Antibody variants against Pseudomonas ribosome modulation factor

The target is ribosome modulation factor from Pseudomonas: MAVDLPIPAPSGFDCWNRSLQGAFKKGVLAFLDGKPVSDCPYRDKRKDDGRLSWSRSYITAWHSGYQHCQRQQEAASE

The starting antibody Fv, numbered sequentially along each chain: VH: DVQLQESGPSLVKPSQTLSLTCSVTGDPDRYERWSWIRKFPGNRLEYMGYVDSSGYASYNPSLKSRISITRDTSKNQYYLDLNSVTTEDTATYYCANFGGSYWGQGTLVTVSA VL: DIVLTQSPATLSVTPGNSVSLSCRASQSIYAFLHWYQQKSHESPRLLIKAGNILQSGIPSRFSGSGSGTDFTLSINSVETEDFGMYFCQQILGSLFTFGGGTKLEIK

All structures and binding outcomes here are predictions from modeling, not measurements.

The light Leu92Asn variant was predicted to bind about as well as the starting design. In CDR-L3, the leucine had rested against target Ala76, whereas the asparagine only grazed Ala76 and Gln73. That small hydrophobic contact apparently counted for little, and leucine stayed.

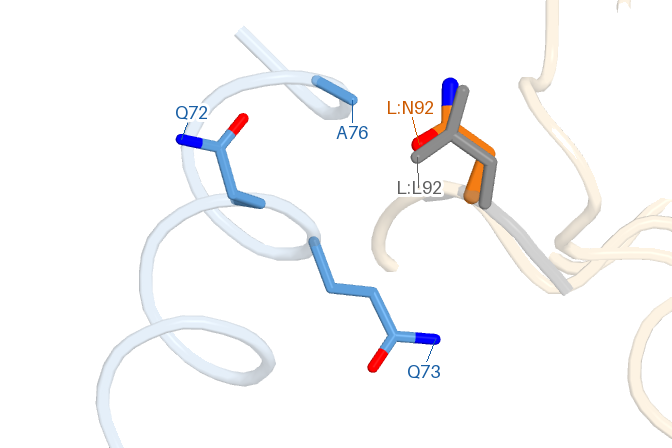
Light Leu92Asn near target Gln72, Gln73 and Ala76, with the old side chain gray, the new one orange and target residues blue. Dashes in these pictures mark polar contacts in a single prediction; a bond that most other predictions lack is treated as absent in the text.

Light Tyr30Glu seemed unfavorable to binding in the model. The CDR-L1 tyrosine had lain against target Pro8, while the glutamate left the proline and merely brushed Gln72. Heavy Phe98 also lost contact with target Leu32. An aromatic face suits a proline ring, and a carboxylate was probably a poor substitute.

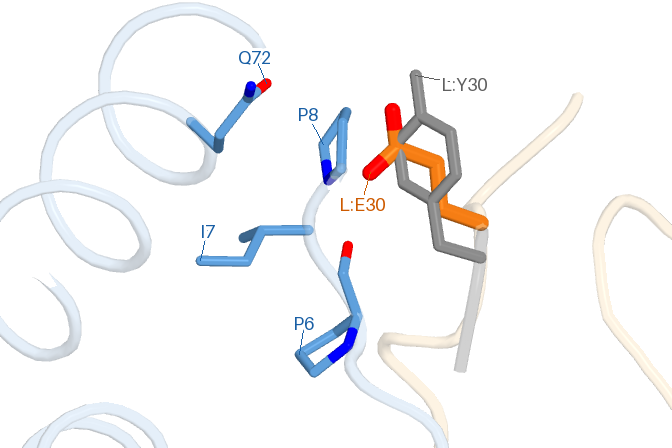
Light Tyr30Glu beside target Pro6, Ile7, Pro8 and Gln72.

With light Gly93Thr, predicted binding improved greatly. The CDR-L3 glycine had only skimmed target Gln73, Ala76 and Ser77, but threonine settled against Ala76. It may have filled a gap beside the helix and stiffened the loop, though one small contact hardly explains so large a gain. This became the working design.

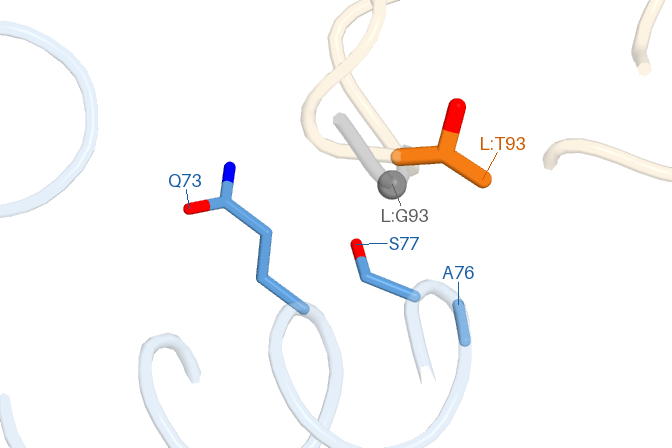
Light Gly93Thr beside target Gln73, Ala76 and Ser77.

Light Tyr30Leu + Ala31Leu came out as strongly affinity-reducing in the prediction. The leucines still met target Pro8 and Pro6, respectively, but the backbone hydrogen bond from light position 31 to Pro6 disappeared, as did the contact of light Phe96 with target Gln73. Extra bulk at 31 may have pushed the backbones apart, although the two mutations cannot be separated here.

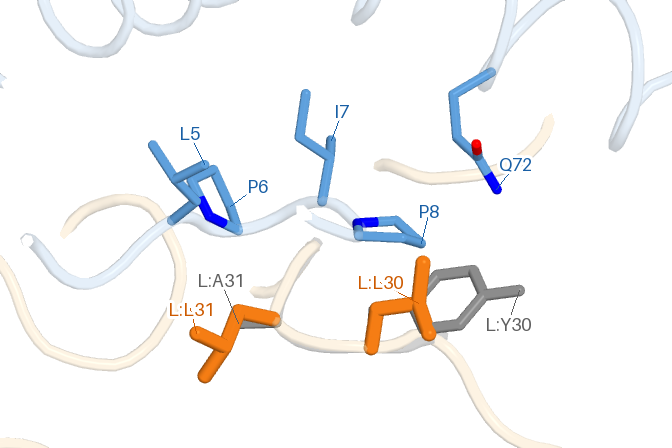
Light Tyr30Leu + Ala31Leu with target Leu5, Pro6, Ile7, Pro8 and Gln72.

The light Ile53Leu variant was expected to bind about as well as the working design. Both isomers made a hydrophobic contact from CDR-L2 to target Leu29, so the position of the branch seemed unimportant. Isoleucine was retained.

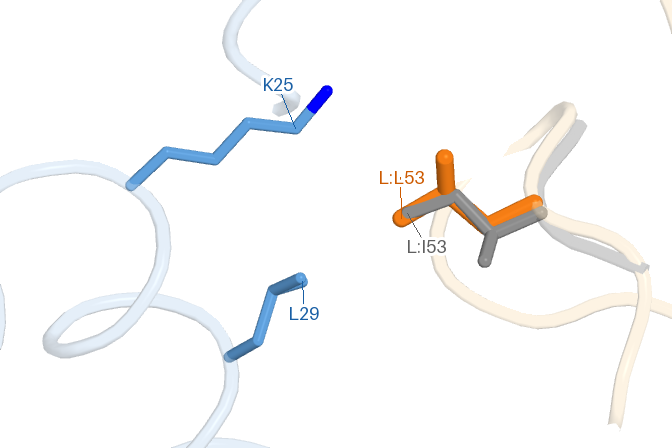
Light Ile53Leu near target Lys25 and Leu29.

Heavy Glu32Trp + Phe98Val appeared to hurt modeled binding. In CDR-H1, tryptophan kept the backbone hydrogen bond to target Gly34 and the Pro36 contact, and added Lys35, but gave up the hydrogen bond to Tyr66. In CDR-H3, valine scarcely reached target Leu32 and Gly34, which phenylalanine had covered. Lost coverage is a plausible cause, but neither mutation was tried alone.

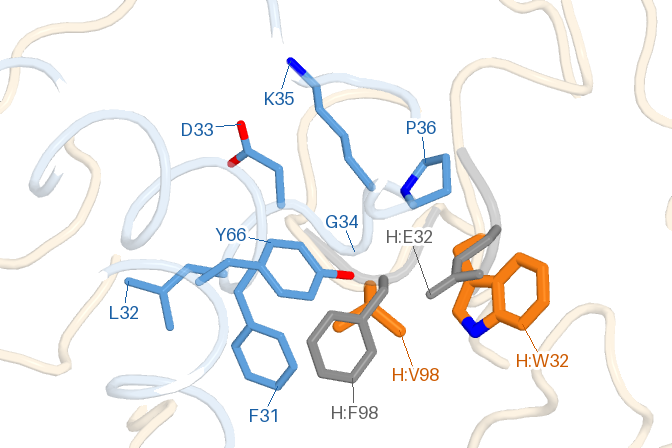
Heavy Glu32Trp + Phe98Val around target Phe31, Leu32, Asp33, Gly34, Lys35, Pro36 and Tyr66.

With light Phe32Asp, computed binding weakened sharply. The CDR-L1 phenylalanine had sat against target Ile7, Leu32 and Cys69, and aspartate lost all three, reaching only Pro6. Presumably it left a hydrophobic patch uncovered while placing a charge where it was hard to solvate.

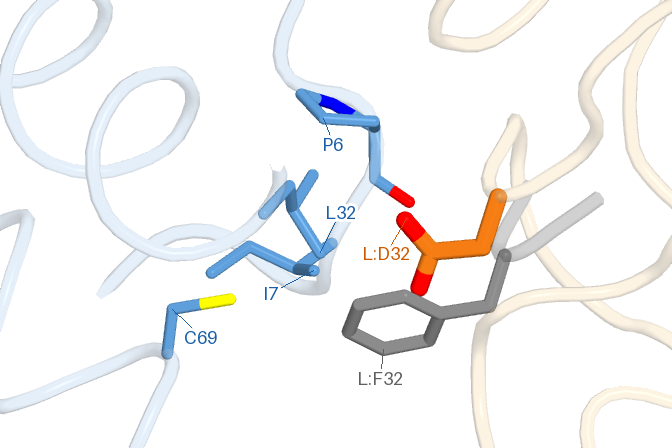
Light Phe32Asp among target Pro6, Ile7, Leu32 and Cys69.

For heavy Phe98Tyr + light Ser94Arg, the prediction was higher affinity. Tyrosine kept the contact with target Gly34, traded Leu32 for Asp33, and added a hydrogen bond to Gln73, something phenylalanine's ring cannot offer. In CDR-L3, arginine preserved the backbone hydrogen bond to target Ser77 and lay along Gln73 and Ser77, while light Phe96 lost its Gln73 contact. Either mutation could have contributed, and both entered the working design.

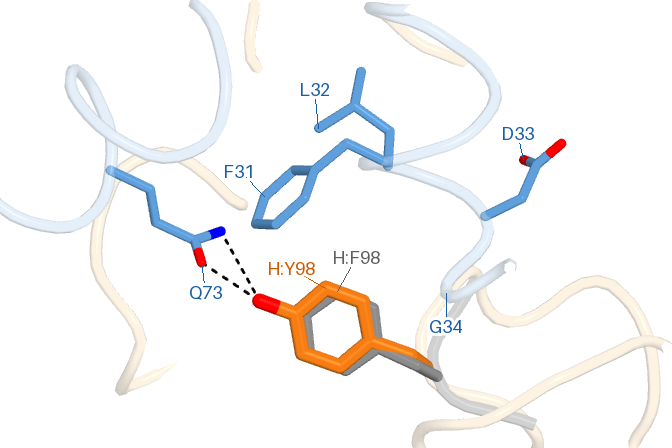
Heavy Phe98Tyr with target Phe31, Leu32, Asp33, Gly34 and Gln73.

The heavy Tyr31Arg variant was predicted to bind less well. The CDR-H1 tyrosine had covered target Asp33 and Lys35, whereas arginine turned to Pro36 and hydrogen-bonded to Ser38. Heavy Glu32 gained a salt bridge to target Lys35 but lost its Pro36 contact and its backbone hydrogen bond to Gly34. The new polar contacts apparently did not repay the disturbed loop fit.

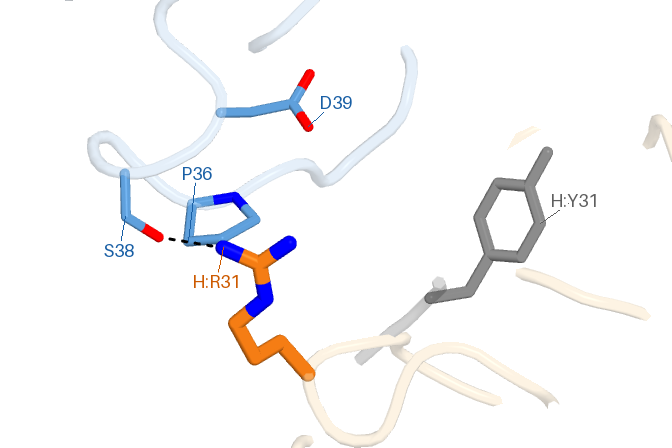
Heavy Tyr31Arg near target Pro36, Ser38 and Asp39, with the old binder laid onto the new pose.

Heavy Arg33Gly looked highly unfavorable to modeled binding. This CDR-H1 arginine had lain against target Phe31 and Gly34, hydrogen-bonding to both backbones and to Tyr66. Glycine retained only a glancing contact with Gly34, and heavy Tyr31, Tyr98 and Gly99 all lost interactions with target Asp33. The arginine probably anchored its neighbors too, and a new salt bridge from heavy Arg30 to target Asp39 did not compensate.

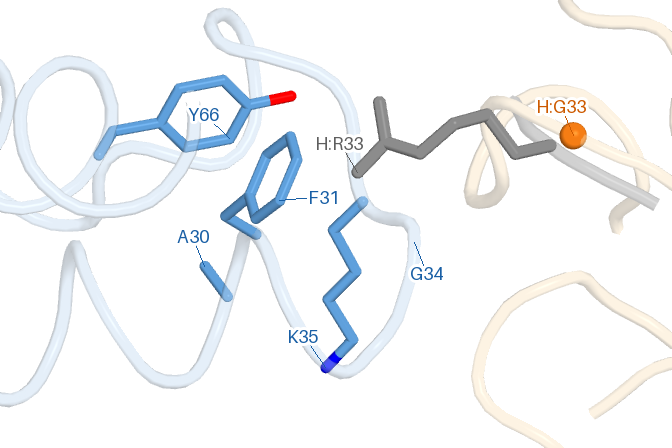
Heavy Arg33Gly with target Ala30, Phe31, Gly34, Lys35 and Tyr66.

With light Ala31Ile, predicted binding weakened. Isoleucine touched target Leu5 as well as Pro6, but the backbone hydrogen bond to Pro6 was lost, along with a hydrogen bond from light Asn52 to target Asp4. This echoed the earlier leucine and suggested that a small residue lets the backbones approach closely.

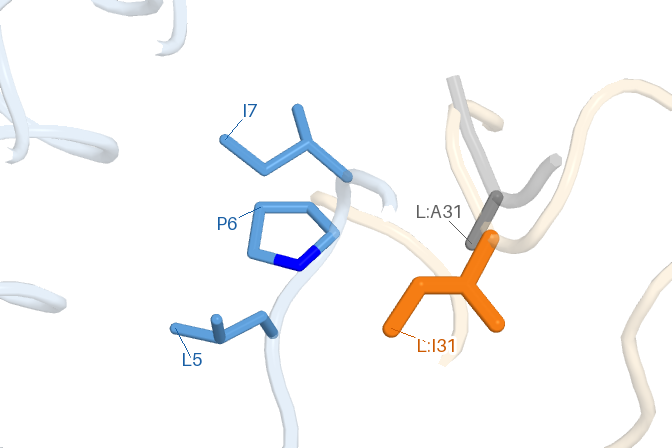
Light Ala31Ile beside target Leu5, Pro6 and Ile7.

Heavy Tyr31Arg + light Tyr30His registered as affinity-reducing in the model. Histidine kept the contact with target Pro8. Arginine again abandoned target Asp33 and Lys35, this time forming a salt bridge to Asp39 as well as hydrogen bonds to Ser38, and heavy Glu32 again lost its backbone bond to target Gly34. Since the arginine alone had fared similarly, the histidine need not have been responsible.

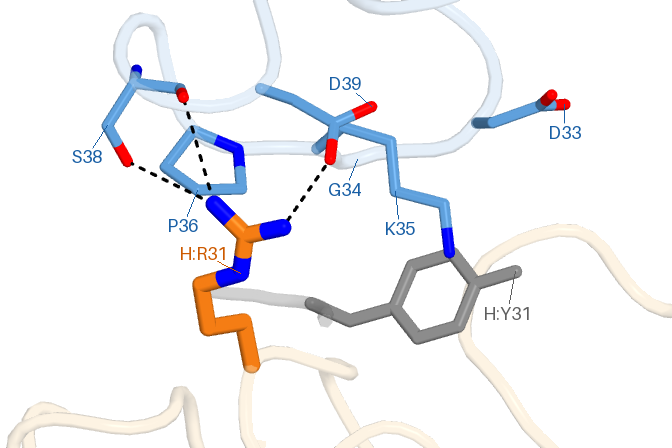
Heavy Tyr31Arg with target Asp33, Gly34, Lys35, Pro36, Ser38 and Asp39.

The light Arg94His variant was expected to bind about equally well. Histidine kept the backbone hydrogen bond to target Ser77 and the Gln73 contact, exchanging arginine's packing against Ser77 for a hydrogen bond to Gln73. Arginine's length and charge therefore seemed dispensable, though it remained in the working design.

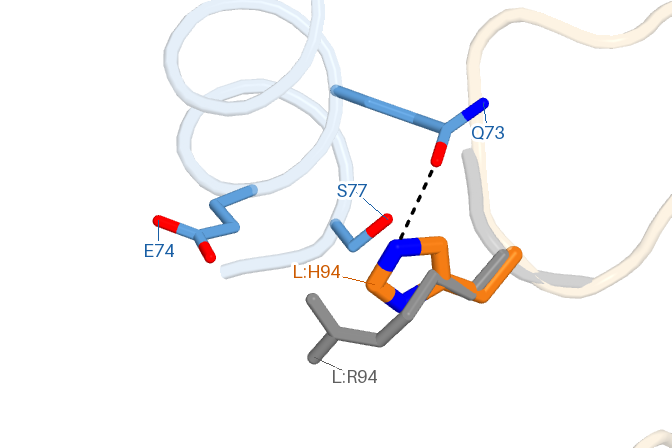
Light Arg94His beside target Gln73, Glu74 and Ser77.

Light Phe32Leu appeared to favor binding in the model. Leucine held on to target Ile7 and Leu32 and picked up Pro6 in place of Cys69, although light Ile91 lost its backbone hydrogen bond to target Gln73. Taken with the aspartate variant, this suggested that the patch needs a nonpolar partner and that a smaller, more flexible one fits better. The leucine was carried forward.

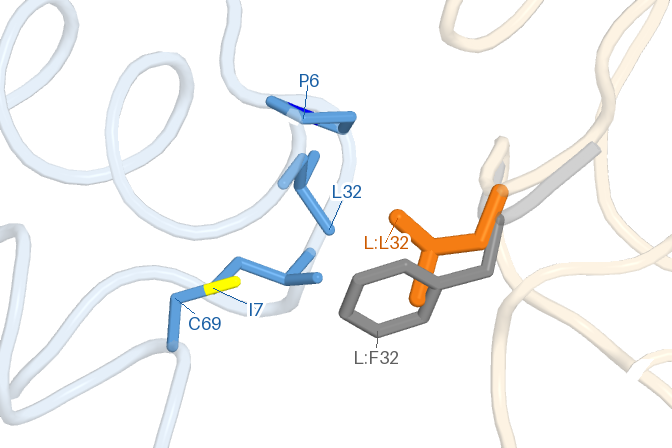
Light Phe32Leu among target Pro6, Ile7, Leu32 and Cys69.

With heavy Glu32Tyr + light Arg94Glu, computed binding held steady. Tyrosine kept the backbone hydrogen bond to target Gly34 and lay against Lys35 and Pro36, but the bond to Tyr66 went, and heavy Arg33 lost its hydrogen bonds to target Phe31 and Tyr66. Glutamate preserved the Gln73 contact and the backbone bond to Ser77 despite the charge reversal. Gains and losses may have canceled, and the pair was not adopted.

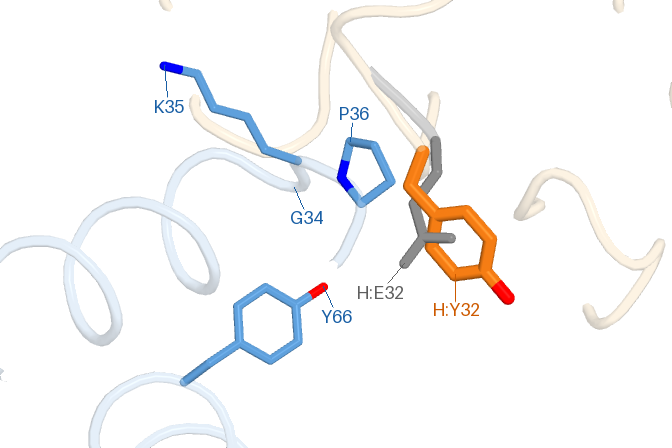
Heavy Glu32Tyr with target Gly34, Lys35, Pro36 and Tyr66.

Heavy Tyr31Trp was predicted to be affinity-neutral. Tryptophan covered target Asp33 and Lys35 as tyrosine had, which arginine had not managed. Heavy Arg30 gained a salt bridge to target Asp39, while heavy Glu32 lost its bond to target Tyr66 and heavy Tyr98 its Asp33 contact. Either aromatic seemed adequate, and tyrosine stayed.

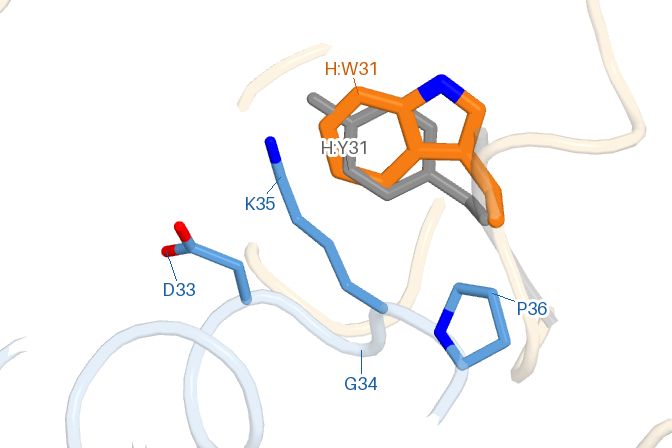
Heavy Tyr31Trp beside target Asp33, Gly34, Lys35 and Pro36.

The best design combined heavy Phe98Tyr with light Phe32Leu + Gly93Thr + Ser94Arg. It had a confidently modeled interface and was predicted to bind far better than the start.

Its sequence was: VH: DVQLQESGPSLVKPSQTLSLTCSVTGDPDRYERWSWIRKFPGNRLEYMGYVDSSGYASYNPSLKSRISITRDTSKNQYYLDLNSVTTEDTATYYCANYGGSYWGQGTLVTVSA VL: DIVLTQSPATLSVTPGNSVSLSCRASQSIYALLHWYQQKSHESPRLLIKAGNILQSGIPSRFSGSGSGTDFTLSINSVETEDFGMYFCQQILTRLFTFGGGTKLEIK

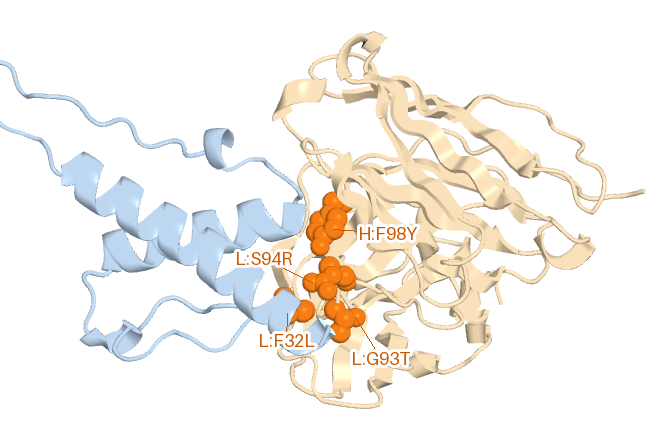
The final complex, with the target pale blue, the binder pale orange and the side chains that differ from the start as orange spheres.

The predictions favor a binder that holds three parts of this target. Around target Phe31 to Pro36, they favor an aromatic at heavy 31, arginine at heavy 33 and a large ring at heavy 98, where tyrosine can also reach target Gln73. Hydrogen bonds from heavy 32 to target Gly34 and from heavy 97 and 99 to target Asp33 support this site, as does the light Lys49 salt bridge to Asp33. At target Pro6, Ile7, Pro8 and Leu32, they favor a ring at light 30, a small residue at light 31 and a nonpolar one, preferably leucine, at light 32. Along the helix bearing target Gln73, Ala76 and Ser77, they favor threonine over glycine at light 93, while light 92 and 94 appear tolerant.

The modeling argues against acidic residues at light 30 and 32, bulk at light 31, removing the heavy Arg33 side chain, and trading the aromatic at heavy 31 for arginine. New salt bridges did not rescue predicted binding when close packing and backbone hydrogen bonds were lost.